Researcher: The target is a response regulator receiver domain-containing protein from Friedmanniella, with the sequence MIRVLVADDHPFVRAGVAELLKSAEGVELVGQCADGAEVVQVADALEPDVIVMDVDTPVQSGFEATRQLMSRHPDLRVIILSVSVVTGGGPAMAARAGAVGYILKGQPAHLLEAVRAVAAGGTAWPPTFTPPTNEAEPGR

The starting nanobody, numbered sequentially along its chain, is QVQLVESGGGLVQAGGSLRLSCAASGFTSRRRIMYWYRQAPGKEREWVAAIEGSGGLKEYADSVKGRFTISRDNAKNTVYLQMNSLKPEDTAVYYCYVEIRGEYWGQGTQVTVSA

The two are predicted to dock like this:
Amino acid sequence: MIRVLVADDHPFVRAGVAELLKSAEGVELVGQCADGAEVVQVADALEPDVIVMDVDTPVQSGFEATRQLMSRHPDLRVIILSVSVVTGGGPAMAARAGAVGYILKGQPAHLLEAVRAVAAGGTAWPPTFTPPTNEAEPGR
Amino acid sequence: QVQLVESGGGLVQAGGSLRLSCAASGFTSRRRIMYWYRQAPGKEREWVAAIEGSGGLKEYADSVKGRFTISRDNAKNTVYLQMNSLKPEDTAVYYCYVEIRGEYWGQGTQVTVSA
Repeated sequence: MIRVLVADDHPFVRAGVAELLKSAEGVELVGQCADGAEVVQVADALEPDVIVMDVDTPVQSGFEATRQLMSRHPDLRVIILSVSVVTGGGPAMAARAGAVGYILKGQPAHLLEAVRAVAAGGTAWPPTFTPPTNEAEPGR
Repeated sequence: QVQLVESGGGLVQAGGSLRLSCAASGFTSRRRIMYWYRQAPGKEREWVAAIEGSGGLKEYADSVKGRFTISRDNAKNTVYLQMNSLKPEDTAVYYCYVEIRGEYWGQGTQVTVSA
């Protein structure tokens, strides 16, 4: 059972994602948040497996919220949602913040596939995006 | 109304430098990710750099890393792209971009790097 938390300030987007996840086998929607600061506190309380995070959230961006979440929960899986159709920029910032996926809001079937992939330890990047190579730096 | 206005483009010799500016209006840019993209003739628009206003996150495309620096002045609601060690392959129209529930693009500024 994959436990999913959704963070998006748009009520129709939150409702649409919730309906999609409720219809899916092996997936449970454990909570919903409307802003990027609230999601950090709610994740502490709910301990989700996966967070579906809108890039454009009030108070702080989804990227900044992701960075904070990853510092507190390094094993957490975060998928960023965006309306952007251009390649490179949003996904690169998402990867920099520690997310493992980037999905366009206009592709809901891809979201469920992404949730399952990242919960299994994989990633969910756009086909045109190659994540940066991360090399461990000695002792920095 | 969200508006982005790029400036600072021009003609420069290879190895030279230019500084692009993106003046933003209709929103407070300090809370937003601001991006630079570019489009060369006959090619698709490609990402160049990005900066997050509150967290200090910055990232660059591999092709410009080490040569370009993105920065911002939140008091002026403006984002900059310092371009050093310019190459002919940097020739393109450079666009400022922001996502605020939708896509917003500036009109672009031409950068031409001659050999």

Modeller: All structures and outcomes here are computed predictions, and none comes from an experiment.

Researcher: What does R31Y do in the binder's CDR1?

Modeller: It is predicted to be neutral, so the starting design stays. R31 has no steady contact, and the tyrosine only grazes the target's V59, probably too lightly to matter.

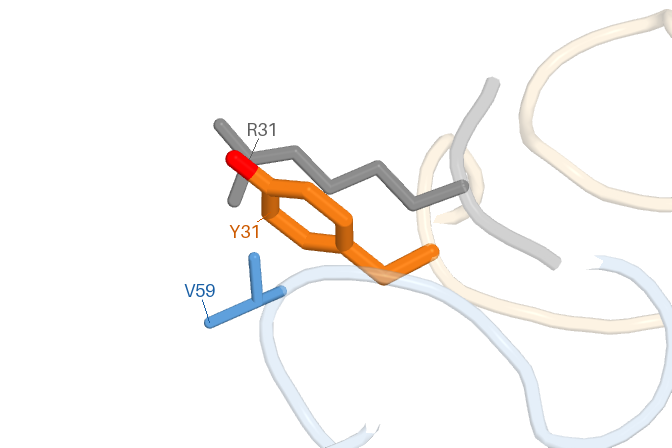
R31Y near the target's V59, with the old side chain gray, the new one orange and target residues blue. Only one of the repeated predictions is pictured each time, with dashes for its possible hydrogen bonds; the discussion ignores those that don't recur across predictions.

Researcher: And I51V, in CDR2?

Modeller: It comes out level and is not kept. Both side chains merely brush the target's M93, so the lost methyl group seems to contribute little.

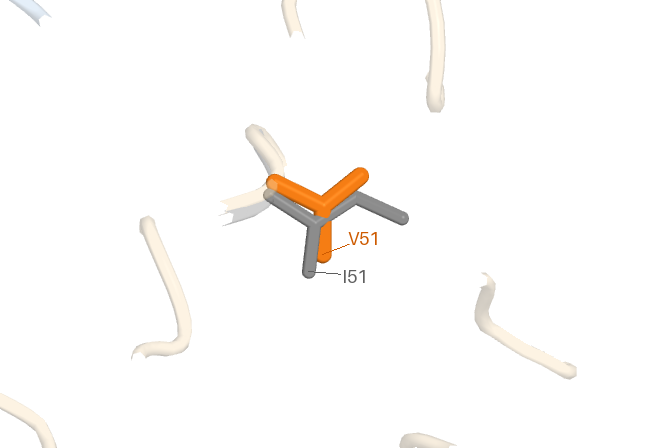
I51V, with no target residue close enough to be drawn.

Researcher: What about G55W+E99S, in CDR2 and CDR3?

Modeller: The pair is predicted to be strongly deleterious, and the binder cannot be placed with confidence. G55 had no steady contact, whereas E99 packed against the target's S82 and V83, hydrogen bonding to S82 and the V83 backbone. Serine may be too short for that, or tryptophan may not fit in place of a flexible glycine.

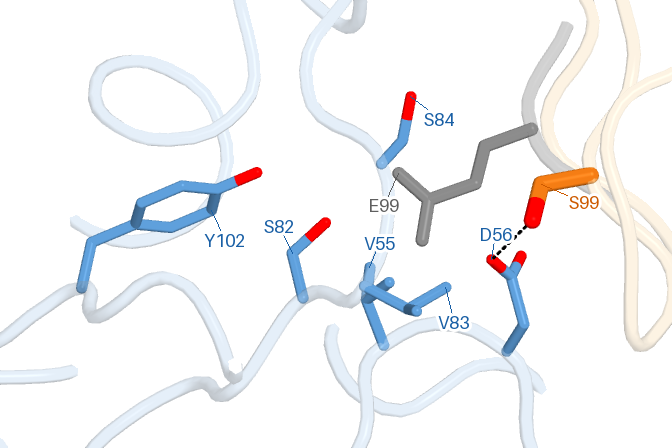
E99S with the target's V55, D56, S82, V83, S84 and Y102.

Researcher: How does I51W+E59I fare, both in CDR2?

Modeller: It underperforms in silico. W51 still only skims the target's M93, while I59 adds M93 to the glutamate's contact with target A92. The binder's E52 also gains M93, but its I33 loses it, and its R101 loses a backbone hydrogen bond to target D56. The interface may be shifting, though neither edit can be singled out.

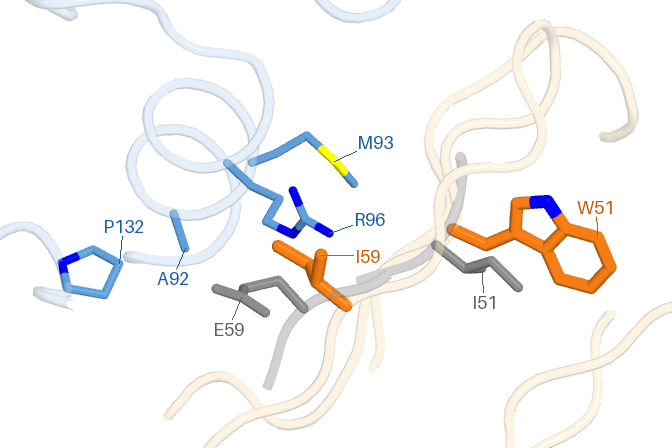
E59I and I51W with the target's A92, M93, R96 and P132.

Researcher: What happens with I33A, in CDR1?

Modeller: It comes out ahead in the prediction and becomes the best design so far. Isoleucine lay against the target's helical F63 and M93. Alanine keeps only F63, which the binder's L57 now reaches too. A smaller side chain may let the neighbouring CDR2 settle against this hydrophobic patch.

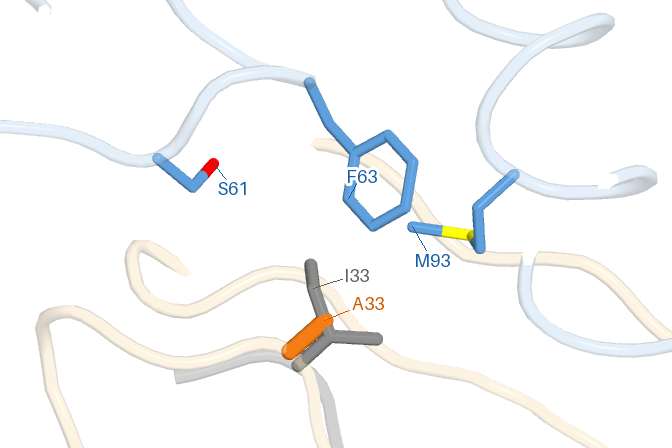
I33A with the target's S61, F63 and M93.

Researcher: From there, A33L+Y97F, in CDR1 and CDR3?

Modeller: That falls far behind the best design so far. Leucine trades the target's F63 for M93. Phenylalanine lacks the hydroxyl that hydrogen bonded to target S84 and hardly meets that residue. Crowding, the lost bond or both could be responsible.

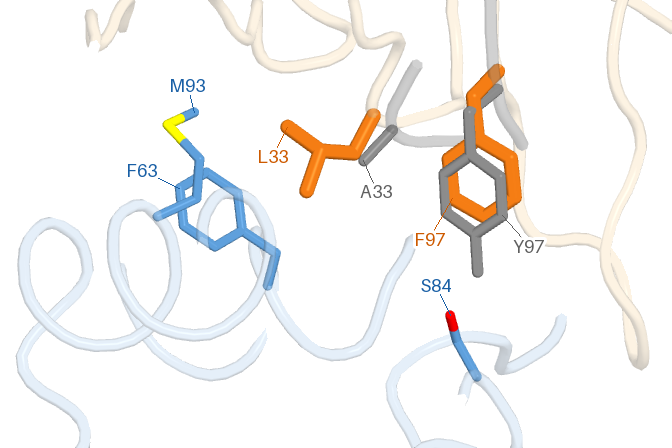
A33L and Y97F with the target's F63, S84 and M93.

Researcher: The binder's E99 sits near the target's acidic D54. What does E99K do?

Modeller: It is predicted to be highly deleterious. Lysine forms a salt bridge with target D56 and still touches V83, but gives up the hydrogen bonds to S82 and the V83 backbone. The binder's Y35 also loses target G90, and its E103 loses a bond to the target's V85 backbone. Glutamate accepts hydrogen bonds where lysine can only donate them, which appears to outweigh the charge pairing.

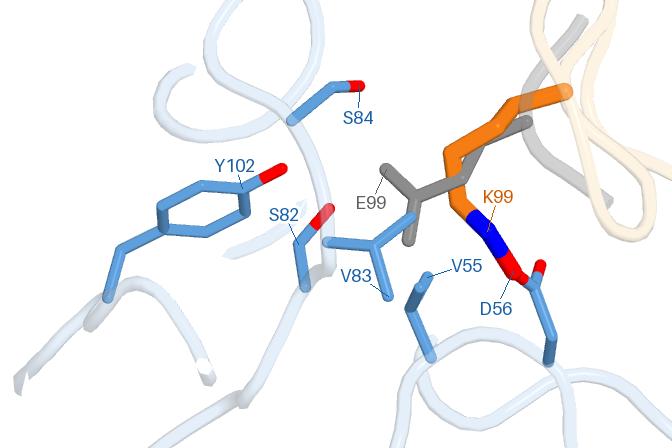
E99K with the target's V55, D56, S82, V83, S84 and Y102.

Researcher: And L57I+K58I, in CDR2?

Modeller: This outperforms in silico and joins I33A in the best design so far. I57 keeps leucine's contacts with the target's F63, R67, R96 and A97 and adds M93. Position 58 only brushes target M93 and R96 either way. The binder's E52, E59 and Y97 gain packing on target F63, R96 and V86, respectively. The fit looks closer, but this design cannot apportion the credit.

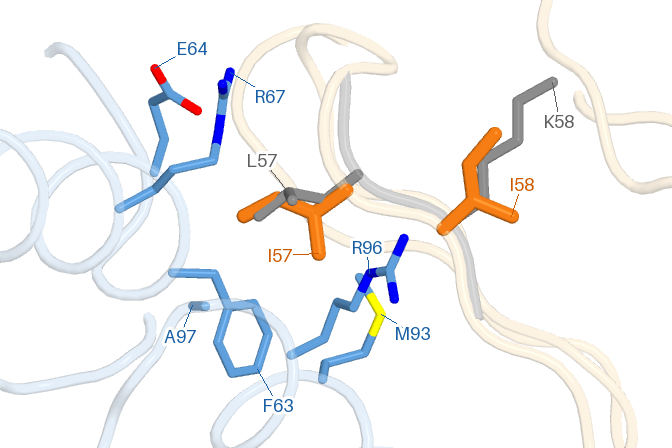
L57I and K58I with the target's F63, E64, R67, M93, R96 and A97.

Researcher: What about A33L by itself?

Modeller: It underperforms by a wide margin. Leucine adds the target's M93 to F63, but the binder's E52 loses F63 and its E59 loses target A92. The extra bulk seems to displace CDR2, and it is costly even with the binder's Y97 intact.

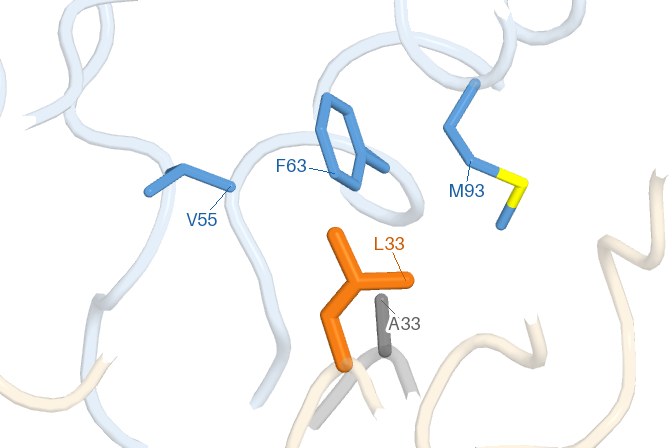
A33L with the target's V55, F63 and M93.

Researcher: How about S29F+R31N, in CDR1?

Modeller: The prediction is essentially unchanged, and neither edit is kept. Position 29 finds no steady partner with either side chain. R31 now rests on the target's V59, while asparagine just grazes V59 and S61, so that packing looks dispensable.

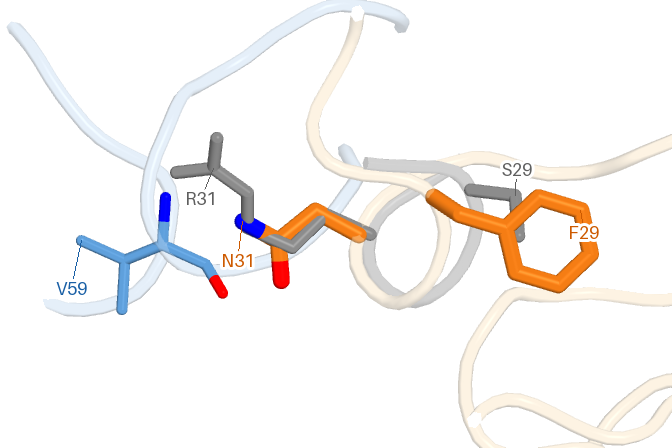
R31N and S29F with the target's V59.

Researcher: What does Y97V do in CDR3?

Modeller: It is predicted to be deleterious. Tyrosine hydrogen bonds to the target's S84 and packs against V86, and valine holds neither. The binder's Y37 and E103 gain bonds to the V86 backbone, but its E99 loses packing on target S82. Tyrosine's reach and hydroxyl probably suit this loop.

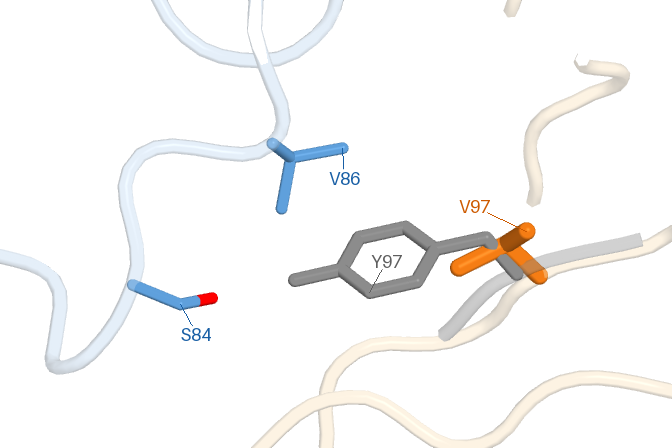
Y97V with the target's S84 and V86.

Researcher: And R32A, in CDR1?

Modeller: It comes out about even, so R32 stays. Alanine gives up the salt bridge with the target's D56. The binder's R31 and Y97 lose target V59 and V86, while its E103 gains V83. The salt bridge may be worth little, perhaps because water competes for both charges.

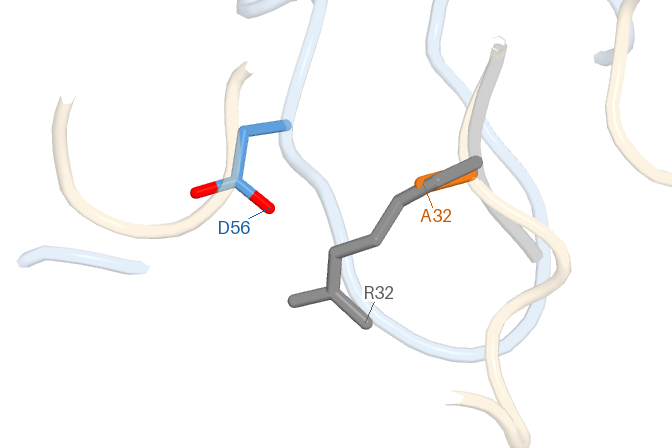
R32A with the target's D56.

Researcher: Would the flexible side chain of A33M change things?

Modeller: It comes out far behind in the prediction. Methionine adds the target's M93 to F63, but the binder's E52 loses F63, and its R31 and Y97 lose target V59 and V86. As with leucine, size appears to be the trouble.

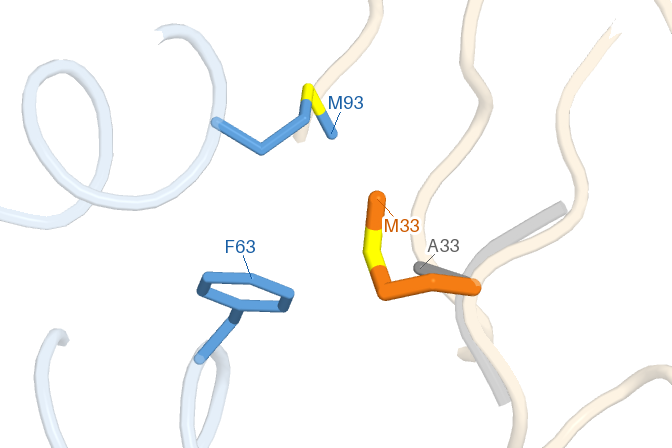
A33M with the target's F63 and M93.

Researcher: What about A33I+E52V, in CDR1 and CDR2?

Modeller: Together they underperform heavily in silico. I33 touches the target's S61 as well as F63. V52 packs on target F63 and E64, removing a like-charge pairing with E64 but also the hydrogen bond to S61. The binder's S54 gains bonds to E64, and its E59 loses target A92. Isoleucine already trailed alanine at 33, so valine's share is uncertain.

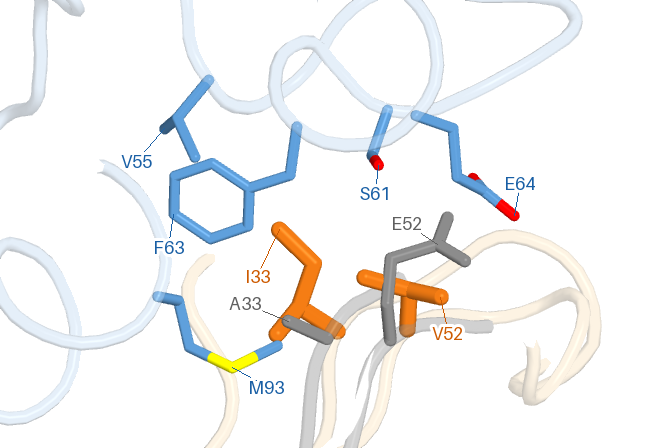
E52V and A33I with the target's V55, S61, F63, E64 and M93.

Researcher: And E52D alone?

Modeller: That is predicted to be neutral and is not adopted. Aspartate keeps the hydrogen bond to the target's S61 and remains near E64. It loses F63, while the binder's S54 gains a bond to E64. Either acid seems able to serve S61.

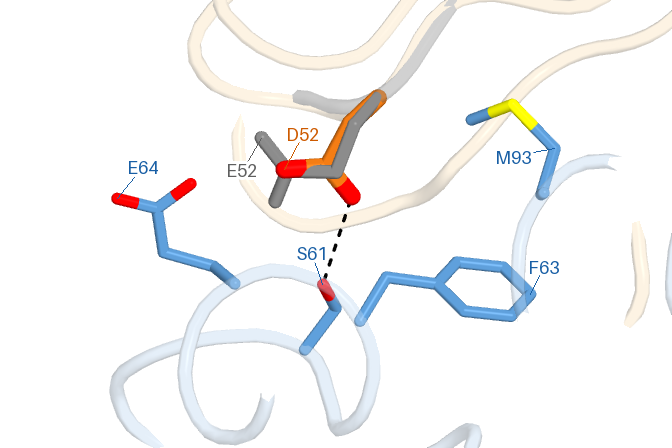
E52D with the target's S61, F63, E64 and M93.

Researcher: How does I57T+G102F do, in CDR2 and CDR3?

Modeller: It comes out behind. Threonine hydrogen bonds to the target's R67 and keeps M93 and R96, but loses F63 and A97. The binder's position 102 only skims target V83 either way. Its E52 gains a salt bridge with R67 and packing on M93, while its R31 and Y97 lose target V59 and V86. Polar gains may not repay the lost hydrophobic cover, though G102F could also be responsible.

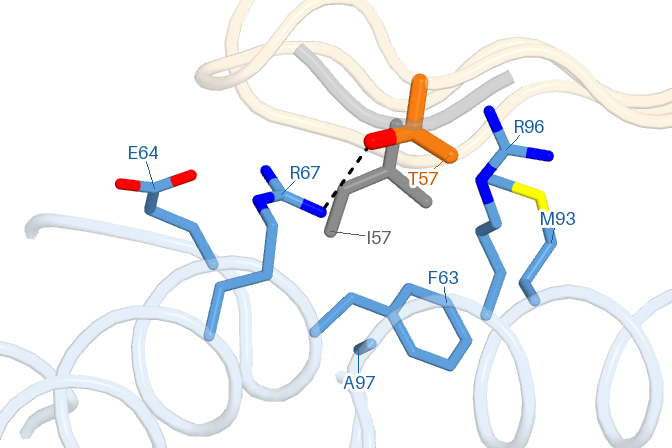
I57T with the target's F63, E64, R67, M93, R96 and A97.

Researcher: What about I57L, with I58 still in place?

Modeller: It is level in silico, so I57 stays. Leucine loses the target's M93 but holds F63, R67, R96 and A97, and the binder's E59 loses target A92. This suggests K58I supplied much of the earlier gain, although its faint contacts do not explain why.

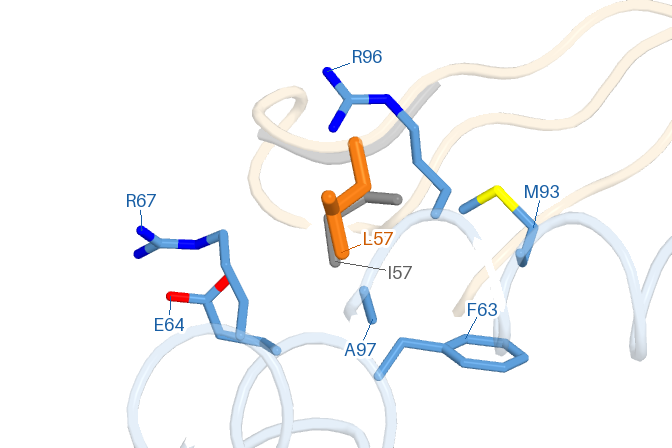
I57L with the target's F63, E64, R67, M93, R96 and A97.

Researcher: Which design is best overall?

Modeller: I33A+L57I+K58I, which comes out far ahead of the start, with a confidently predicted interface. Its sequence is QVQLVESGGGLVQAGGSLRLSCAASGFTSRRRAMYWYRQAPGKEREWVAAIEGSGGIIEYADSVKGRFTISRDNAKNTVYLQMNSLKPEDTAVYYCYVEIRGEYWGQGTQVTVSA

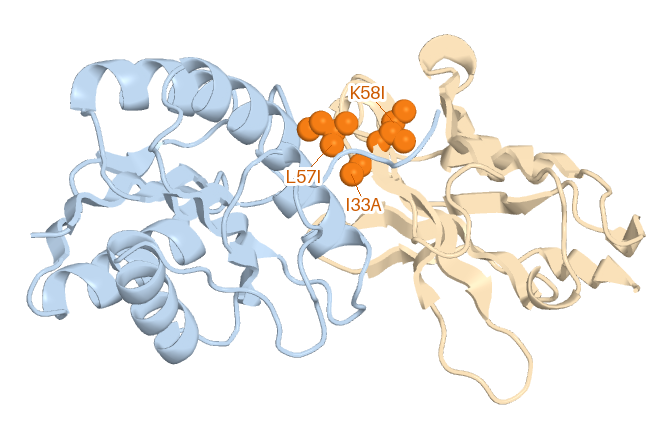
The final complex, with the target pale blue, the binder pale orange and the side chains that differ from the start as orange spheres.

Researcher: What does this target want from a binder?

Modeller: At the target's helical patch around F63 and M93, the predictions favor a small alanine at binder position 33, isoleucine or leucine at 57, and isoleucine at 58. Either acid at 52 can bond to target S61.

Along the target's S82 to V86, they favor glutamate at binder position 99 and tyrosine at 97, which combine hydrogen bonding with packing. The binder's Y35, Y37, W47, E103 and W105 cover the stretch from target S84 to A92, and its R101 pairs with target D9, but these remain untested. Binder positions 29, 31 and 32 look tolerant of the changes tried.

The predictions argue against bulk at 33, lysine at 99 and valine at 97. An added contact or salt bridge does not appear to help when it costs the surrounding fit.